Mutating an antibody Fv against a KTSC domain-containing protein

The target is a KTSC domain-containing protein, with the sequence: MNLKPVSSSRMNAVGWENNTMFIKFKDGSVYAYMNVSESHYIDFINSPSLGSALARFDKIHPYHRV

The starting Fv, with its heavy chain (HC) and light chain (LC) each numbered sequentially, is: VH: EVQLVESGGGLVQPGGSLRLSCAASGFTLSSYIMHWVRQAPGKGLEWVASIFPSFDLISYADSVKGRFTISADTSKNTAYLQMNSLRAEDTAVYYCARVKFFIDSGGKGTSAFAYWGQGTLVTVSS VL: DIQMTQSPSSLSASVGDRVTITCRASQSIDNGLAWYQQKPGKAPKLLIYSASNLQSGVPSRFSGSRSGTDFTLTISSLQPEDFATYYCQQSDGYKNTYTFGQGTKVEIK

This is the structural model for those sequences.
Amino acid sequence: MNLKPVSSSRMNAVGWENNTMFIKFKDGSVYAYMNVSESHYIDFINSPSLGSALARFDKIHPYHRV
Amino acid sequence: EVQLVESGGGLVQPGGSLRLSCAASGFTLSSYIMHWVRQAPGKGLEWVASIFPSFDLISYADSVKGRFTISADTSKNTAYLQMNSLRAEDTAVYYCARVKFFIDSGGKGTSAFAYWGQGTLVTVSS
Amino acid sequence: DIQMTQSPSSLSASVGDRVTITCRASQSIDNGLAWYQQKPGKAPKLLIYSASNLQSGVPSRFSGSRSGTDFTLTISSLQPEDFATYYCQQSDGYKNTYTFGQGTKVEIK
Repeated sequence: MNLKPVSSSRMNAVGWENNTMFIKFKDGSVYAYMNVSESHYIDFINSPSLGSALARFDKIHPYHRV
Repeated sequence: EVQLVESGGGLVQPGGSLRLSCAASGFTLSSYIMHWVRQAPGKGLEWVASIFPSFDLISYADSVKGRFTISADTSKNTAYLQMNSLRAEDTAVYYCARVKFFIDSGGKGTSAFAYWGQGTLVTVSS
Repeated sequence: DIQMTQSPSSLSASVGDRVTITCRASQSIDNGLAWYQQKPGKAPKLLIYSASNLQSGVPSRFSGSRSGTDFTLTISSLQPEDFATYYCQQSDGYKNTYTFGQGTKVEIK
């Protein structure tokens, strides 16, 4: 999948494929967020605050460390 | 249709090397977590290594660290297991497997090995 | 590392019997537990994911349950095709490992 580097205090990069958003954190961990439509992914990566967007995603989307 | 096909098994002497291949079709291998799992004759399943190619996430079982190297070639949609310094206890059928993500009853993500190849036999013997 | 202790290592049963296989994790793994069936000469087949969820195409006589770190696979009425070896697995990669139980061979009595 294509990874997008991001500017964030905690996150290095994000990717999306097959309704799943992936986040690589600066500590090297990767998380999968499920049931994420492409439009929700686009809204996430265009958010002015990725930390705030992630806090919302944590409440809506199932996720786990991969 | 998801398919995994292992190849490269054979007879090798202790201290020798083999390279196993896992050819994937029906999905983009770089976007999924791939595993090697082995089973010695008459024994149970043992996880060997994993790779998530898009994130360059690689893990090994302690029994193979420093001897085995997992890799992937995205242009060939194929994962590899390079096995060096082979020992008699490495004799096994080697399977490749792909993870599928699931949602548990509490709404949390989990995973399991939903897709398996047919396996390839490695025999390490004098 | 997480250890998965599976019991019994083998059992003998008759068609129609209720069969129970247990698996204990050495520490919490939440619902990150899978059950697999393997027949001789074949690859393992996923039966149960997320501790209790039935994989597509698996008969409803199979069920999984969890109590803390204790997990159970139950076959409510054993069929001839169910004679196989069963494995539990810590499947979520806790501490970057994916540990299997030792296996339980279910044989004809």

All structures, and all gains, losses and neutral effects described here, are computed estimates rather than measurements.

The first design carries HC T110Q in CDR-H3, which is predicted to be tolerated. Threonine only grazes target H64, and the longer glutamine does no more. Nearby, HC S111 gains a hydrogen bond to H64, while HC S31 and F101 lose their packing against target E17 and A32, respectively. The starting Fv remains the parent sequence.

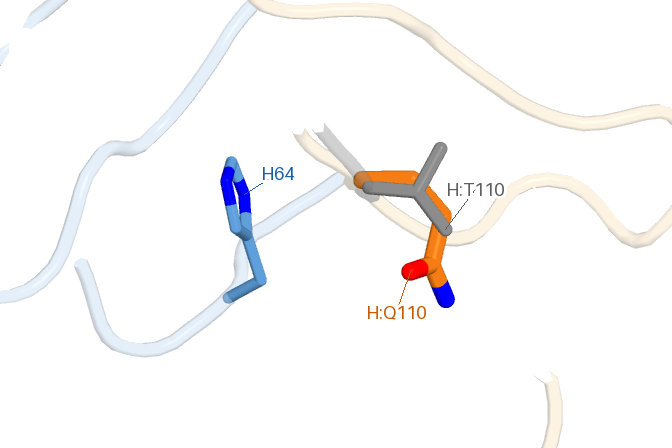
HC T110Q beside target H64, with the old side chain in gray, the new one in orange and the target in blue. These views use one predicted model apiece and draw its polar contacts as dashes; some don't hold up in repeat predictions, and the text doesn't count them.

With HC G109Y, also in CDR-H3, the modelled interface deteriorates sharply. The glycine forms a main-chain hydrogen bond with the backbone of target Y63, whereas the tyrosine variant cannot be placed reliably on the target. Such close backbone pairing may leave no room for a bulky ring. Glycine stays.

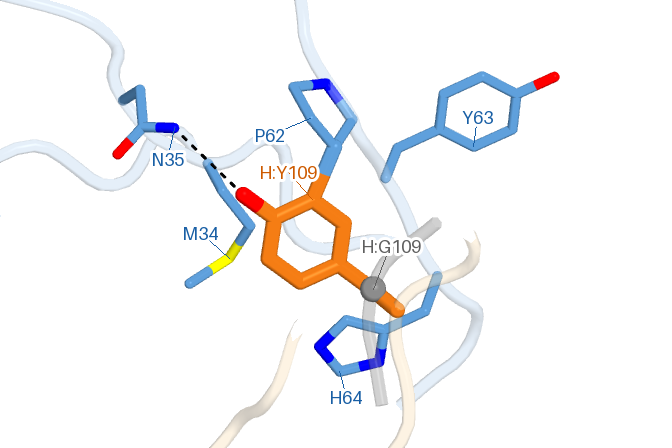
HC G109Y with target M34, N35, P62, Y63 and H64.

The CDR-H3 mutation HC F113M is favored by the calculation. Neither residue holds a lasting contact with the target. The surrounding changes, including the bond from HC S111 to target H64, match those seen with the neutral HC T110Q, so the contacts do not explain the gain. Flexible methionine may support the loop differently. This design becomes the parent sequence.

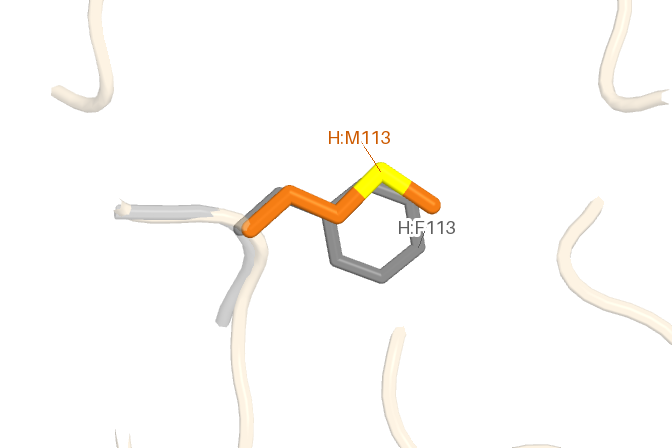
HC F113M, with no target residue near enough to be drawn.

In CDR-L3, LC N96R is predicted to be advantageous. Asparagine has no persistent partner on the target, but the longer arginine reaches the backbone of target V66 and forms a hydrogen bond. That bond apparently outweighs the cost of bringing a positive charge near target R65. The mutation is carried forward.

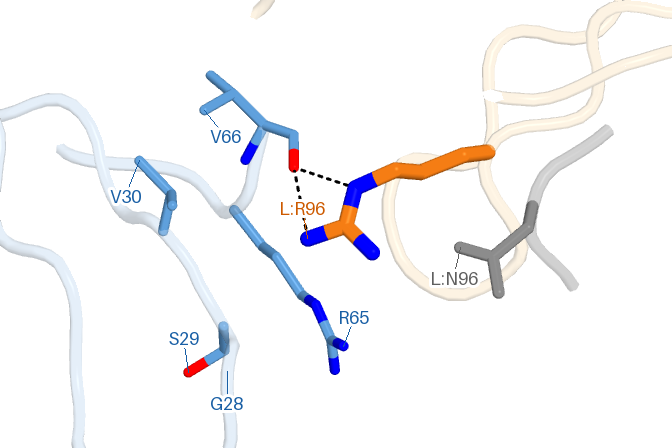
LC N96R with target G28, S29, V30, R65 and V66.

The next design combines HC Y32E in CDR-H1 with LC G93T in CDR-L3, and the modelled interface improves. On the LC, a glycine that merely brushes target R65 and V66 becomes a threonine that rests against R65 and hydrogen-bonds to it through its own backbone. On the HC, glutamate gives up the tyrosine's hydrogen bond to target N18 and finds no steady replacement. HC F101 also gains contact with target T20, while HC S30 loses a bond to the backbone of target M1. Neither mutation is tested alone, so the credit cannot be divided. Both enter the parent sequence.

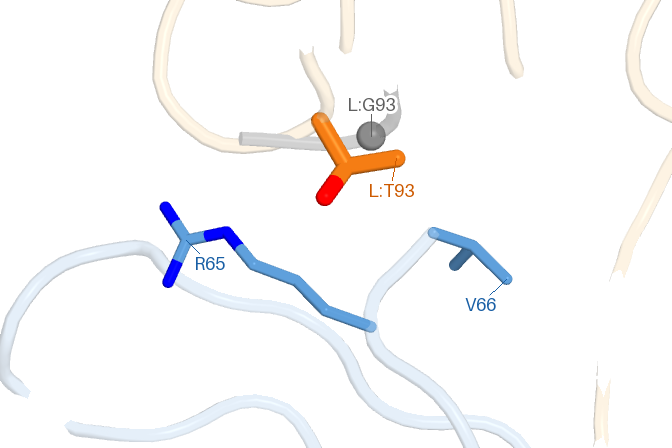
LC G93T with target R65 and V66.

Pairing HC G109Y with HC S111K is predicted to be severely damaging. In the parent sequence, these positions bond to target Y63 and H64, respectively; the double mutant has no dependable binding geometry. The tyrosine has already had this effect alone, so little can be learned here about the lysine. Neither is kept.

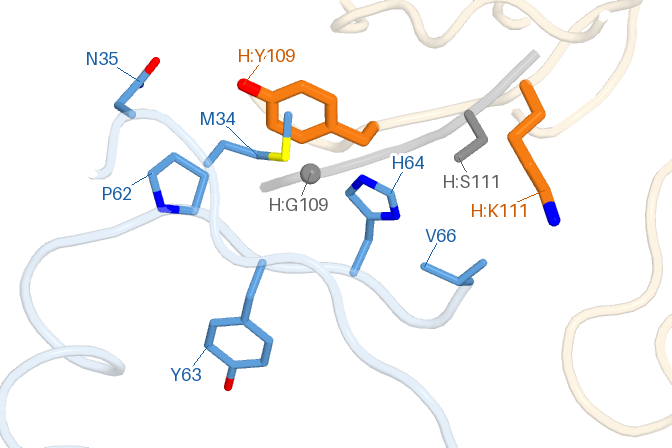
HC G109Y and S111K with target M34, N35, P62, Y63, H64 and V66.

The calculation disfavors HC S31R in CDR-H1. Serine sits against target M1 and hydrogen-bonds to both its backbone and target E17. Arginine makes a salt bridge with E17 but gives up M1. HC S54 loses its hold on M1 too, and the backbone of HC T110 loses a bond to target H64. The salt bridge seems a poor exchange for the network that a small side chain allows, and serine is retained.

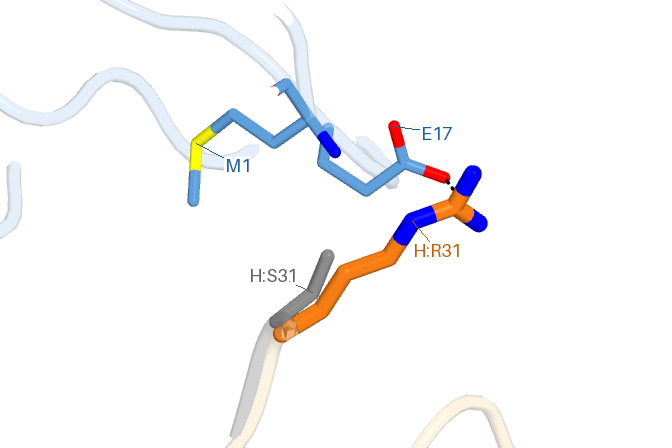
HC S31R with target M1 and E17.

HC S111Q leaves the modelled interface about as good as before. Glutamine's amide preserves the hydrogen bond that serine's hydroxyl makes to target H64. LC T93 trades packing against target R65 for a bond to its backbone, while HC F101 loses target T20 and HC T110 loses its bond to H64. With no net gain, the parent sequence stands.

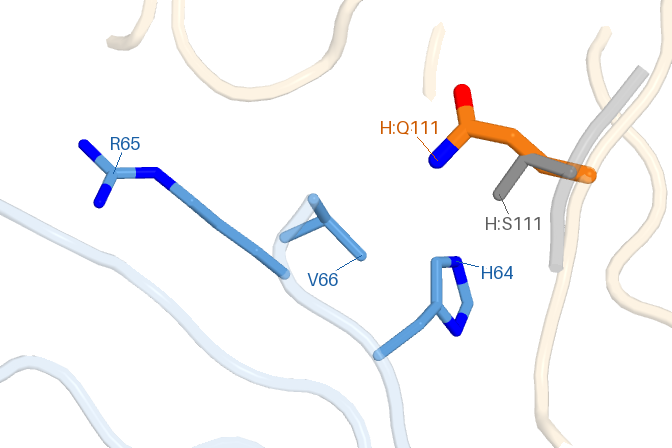
HC S111Q with target H64, R65 and V66.

Back in CDR-H1, HC T28I is predicted to be neutral. Both side chains make only glancing contact with target E17, which probably explains why replacing a hydroxyl with hydrocarbon matters little. HC F101 slips away from target T20 without evident cost. The mutation is not adopted.

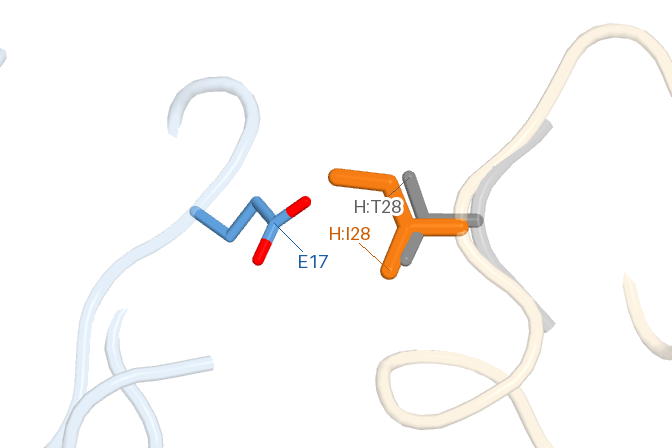
HC T28I beside target E17.

The calculation is likewise indifferent to LC Y94D in CDR-L3. The tyrosine lies against target R65, and aspartate replaces that contact with a salt bridge. An arginine can be accommodated by either an aromatic ring or an opposite charge, and here the two appear comparable. Tyrosine remains.

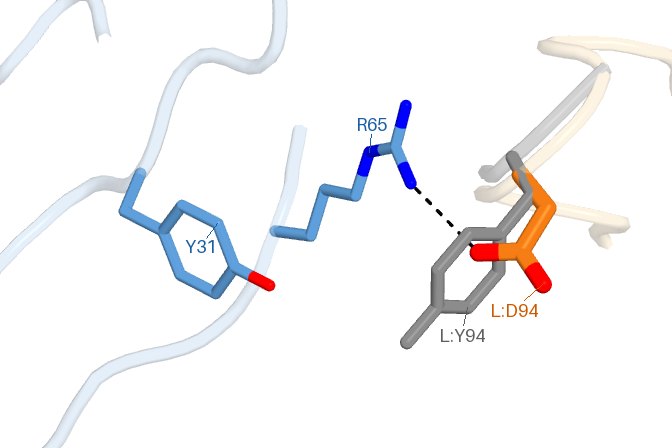
LC Y94D with target Y31 and R65.

HC F101V, in CDR-H3, is strongly disfavored. The phenylalanine nestles among target T20, F22, M34, H64 and V66, but with valine the model finds no convincing arrangement of the complex. Valine is hydrophobic too, yet it is short and branches next to the backbone, so it may be unable to reach into this site. The parent sequence is unchanged.

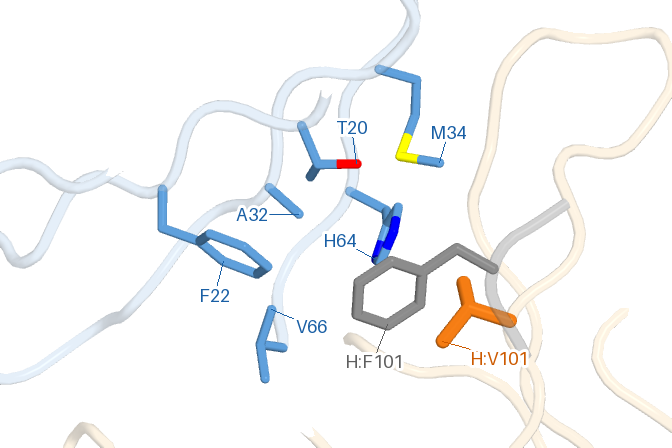
HC F101V with target T20, F22, A32, M34, H64 and V66.

When HC G109Y is introduced alone into the current parent sequence, the modelled interface again deteriorates badly. In place of glycine's backbone pairing with target Y63, no reliable complex emerges. The mutations gathered elsewhere evidently do not compensate, and glycine is kept.

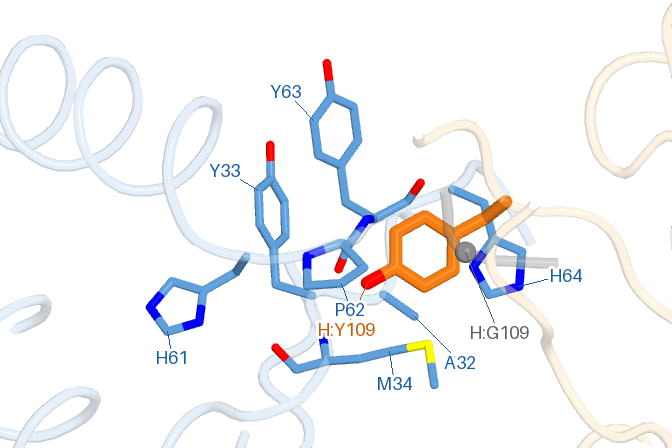
HC G109Y laid onto the parent's pose, with target A32, Y33, M34, H61, P62, Y63 and H64.

In CDR-H2, HC F55I is predicted to be highly damaging. The phenylalanine covers a largely hydrophobic patch formed by target M1, L3, F22, K24 and V30. The isoleucine variant has no well-defined position on the target, suggesting that a smaller, branched side chain cannot stand in for the broad, flat ring. It is discarded.

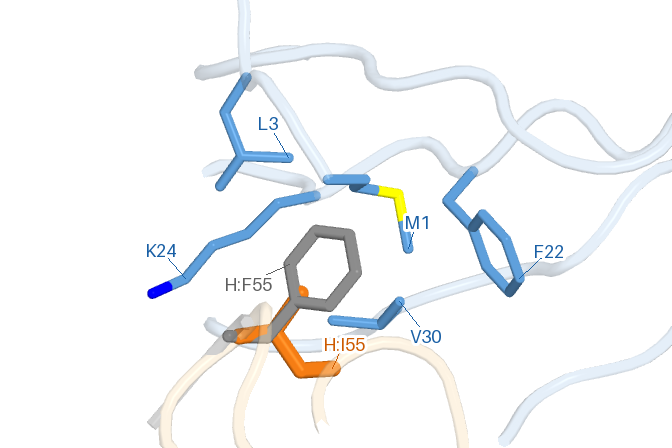
HC F55I laid onto the parent's pose, with target M1, L3, F22, K24 and V30.

A design with HC G109P and LC R96P is heavily disfavored by the calculation. The HC proline touches target P62, Y63 and H64, but the backbone bond to Y63 is gone, plausibly because proline has no amide hydrogen and restricts the loop. The LC proline forfeits the bonds that arginine now makes to the backbones of target G28 and V66. HC I33, F101 and I103 also lose some packing, and HC E32 approaches the like-charged target E17, although LC Y94 gains a bond to target R65. Either proline could be responsible, and both are dropped.

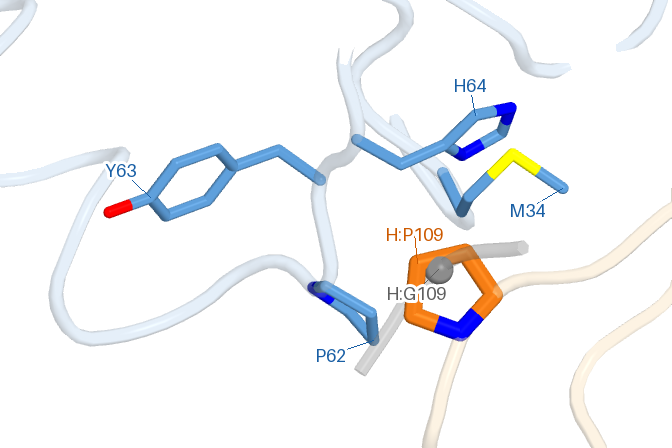
HC G109P with target M34, P62, Y63 and H64.

The modelled interface deteriorates with HC F55L and HC T110S together. Leucine still meets target M1, L3 and F22, but it loses V30 and engages K24 through a hydrogen bond from its own backbone instead of by packing. Serine at HC 110 no longer bonds to target H64. HC S31 and S54 also lose their bonds to M1, and HC F52 parts from target V66. Poorer coverage of the hydrophobic patch would agree with the HC F55I result, but the two mutations are not separated. Neither is carried forward.

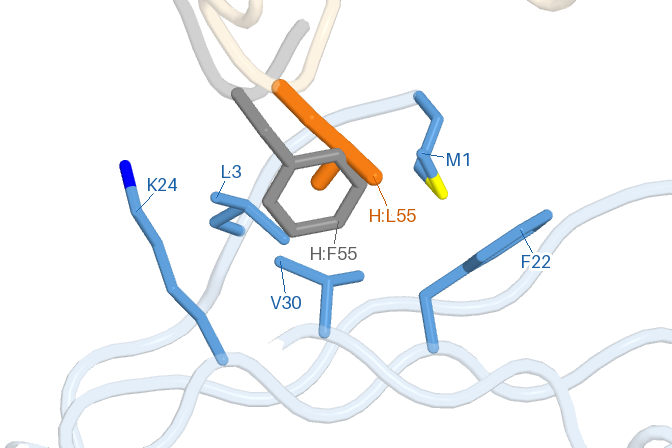
HC F55L with target M1, L3, F22, K24 and V30.

Combining HC F101V with HC G109Q is predicted to be very damaging. The mutations alter both the ring that contacts target F22 and M34 and the residue that pairs with target Y63, and the resulting complex is too uncertain to interpret. Valine alone is similarly harmful, so glutamine's effect remains unknown. The parent sequence stays.

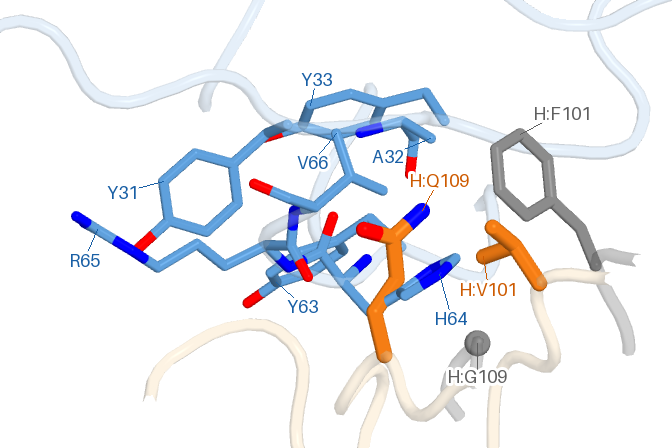
HC G109Q and F101V laid onto the parent's pose, with target Y31, A32, Y33, Y63, H64, R65 and V66.

HC F101Q is predicted to be tolerated. Glutamine loses the ring's contacts with target T20, F22 and V66, but it still lies against M34 and H64 and adds a hydrogen bond to H64. An aromatic residue is therefore not essential in the model. The contrast with valine suggests that reach matters, and that a polar bond can offset lost packing. Since it brings no gain, phenylalanine is retained.

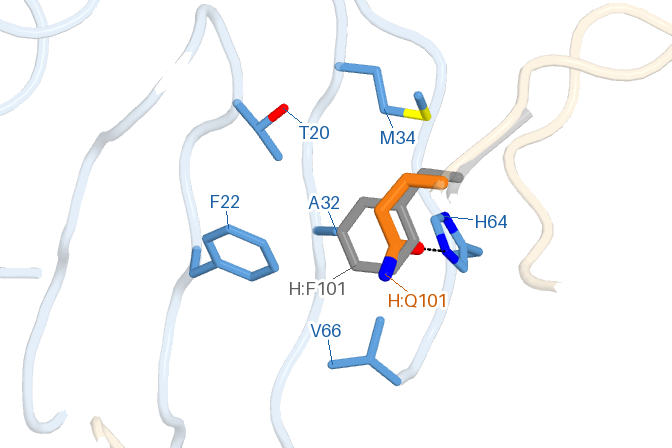
HC F101Q with target T20, F22, A32, M34, H64 and V66.

On its own, HC S111K is disfavored by the calculation. Lysine loses the hydrogen bond to target H64 and only skims H64, R65 and V66. LC R96 loses its bond to V66, and HC F101 and T110 lose the same contacts as with HC S111Q. Because glutamine is tolerated, length alone is an unlikely cause; the missing bonds, or extra positive charge near R65, fit better. Serine stays.

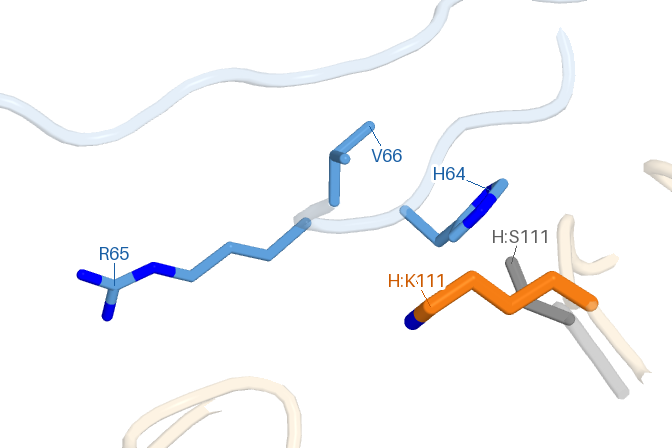
HC S111K with target H64, R65 and V66.

The best design overall carries HC Y32E, HC F113M, LC G93T and LC N96R. It is strongly favored over the starting Fv, and its interface is modelled with confidence. Its sequence is: VH: EVQLVESGGGLVQPGGSLRLSCAASGFTLSSEIMHWVRQAPGKGLEWVASIFPSFDLISYADSVKGRFTISADTSKNTAYLQMNSLRAEDTAVYYCARVKFFIDSGGKGTSAMAYWGQGTLVTVSS VL: DIQMTQSPSSLSASVGDRVTITCRASQSIDNGLAWYQQKPGKAPKLLIYSASNLQSGVPSRFSGSRSGTDFTLTISSLQPEDFATYYCQQSDTYKRTYTFGQGTKVEIK

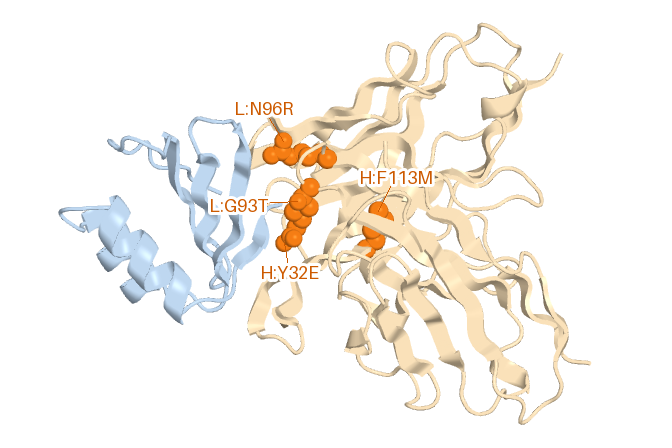
The final complex, with the target in pale blue, the Fv in pale orange and the mutated side chains as orange spheres.

Against this target, the predictions favor a broad aromatic side chain at HC 55, which joins HC F52 and L57 in covering the patch around target M1, F22 and V30. A small polar residue at HC 31 works with HC S54 to hold M1. HC 101 needs to reach target M34 and H64, as phenylalanine and glutamine both do. Along target Y63 to V66, the calculations prefer glycine at HC 109 for backbone pairing, an uncharged hydrogen-bonding residue at HC 111 and arginine at LC 96. Target R65 accepts tyrosine or aspartate at LC 94, and also contacts LC T93, which is favored in combination with HC E32. Methionine at HC 113 appears to help indirectly.

The predictions argue against valine at HC 101, isoleucine at HC 55, bulk at HC 109, and long positive side chains at HC 31 or 111. Neither salt bridge introduced here improves the modelled interface, so a new charge pair should be weighed against the contacts it displaces.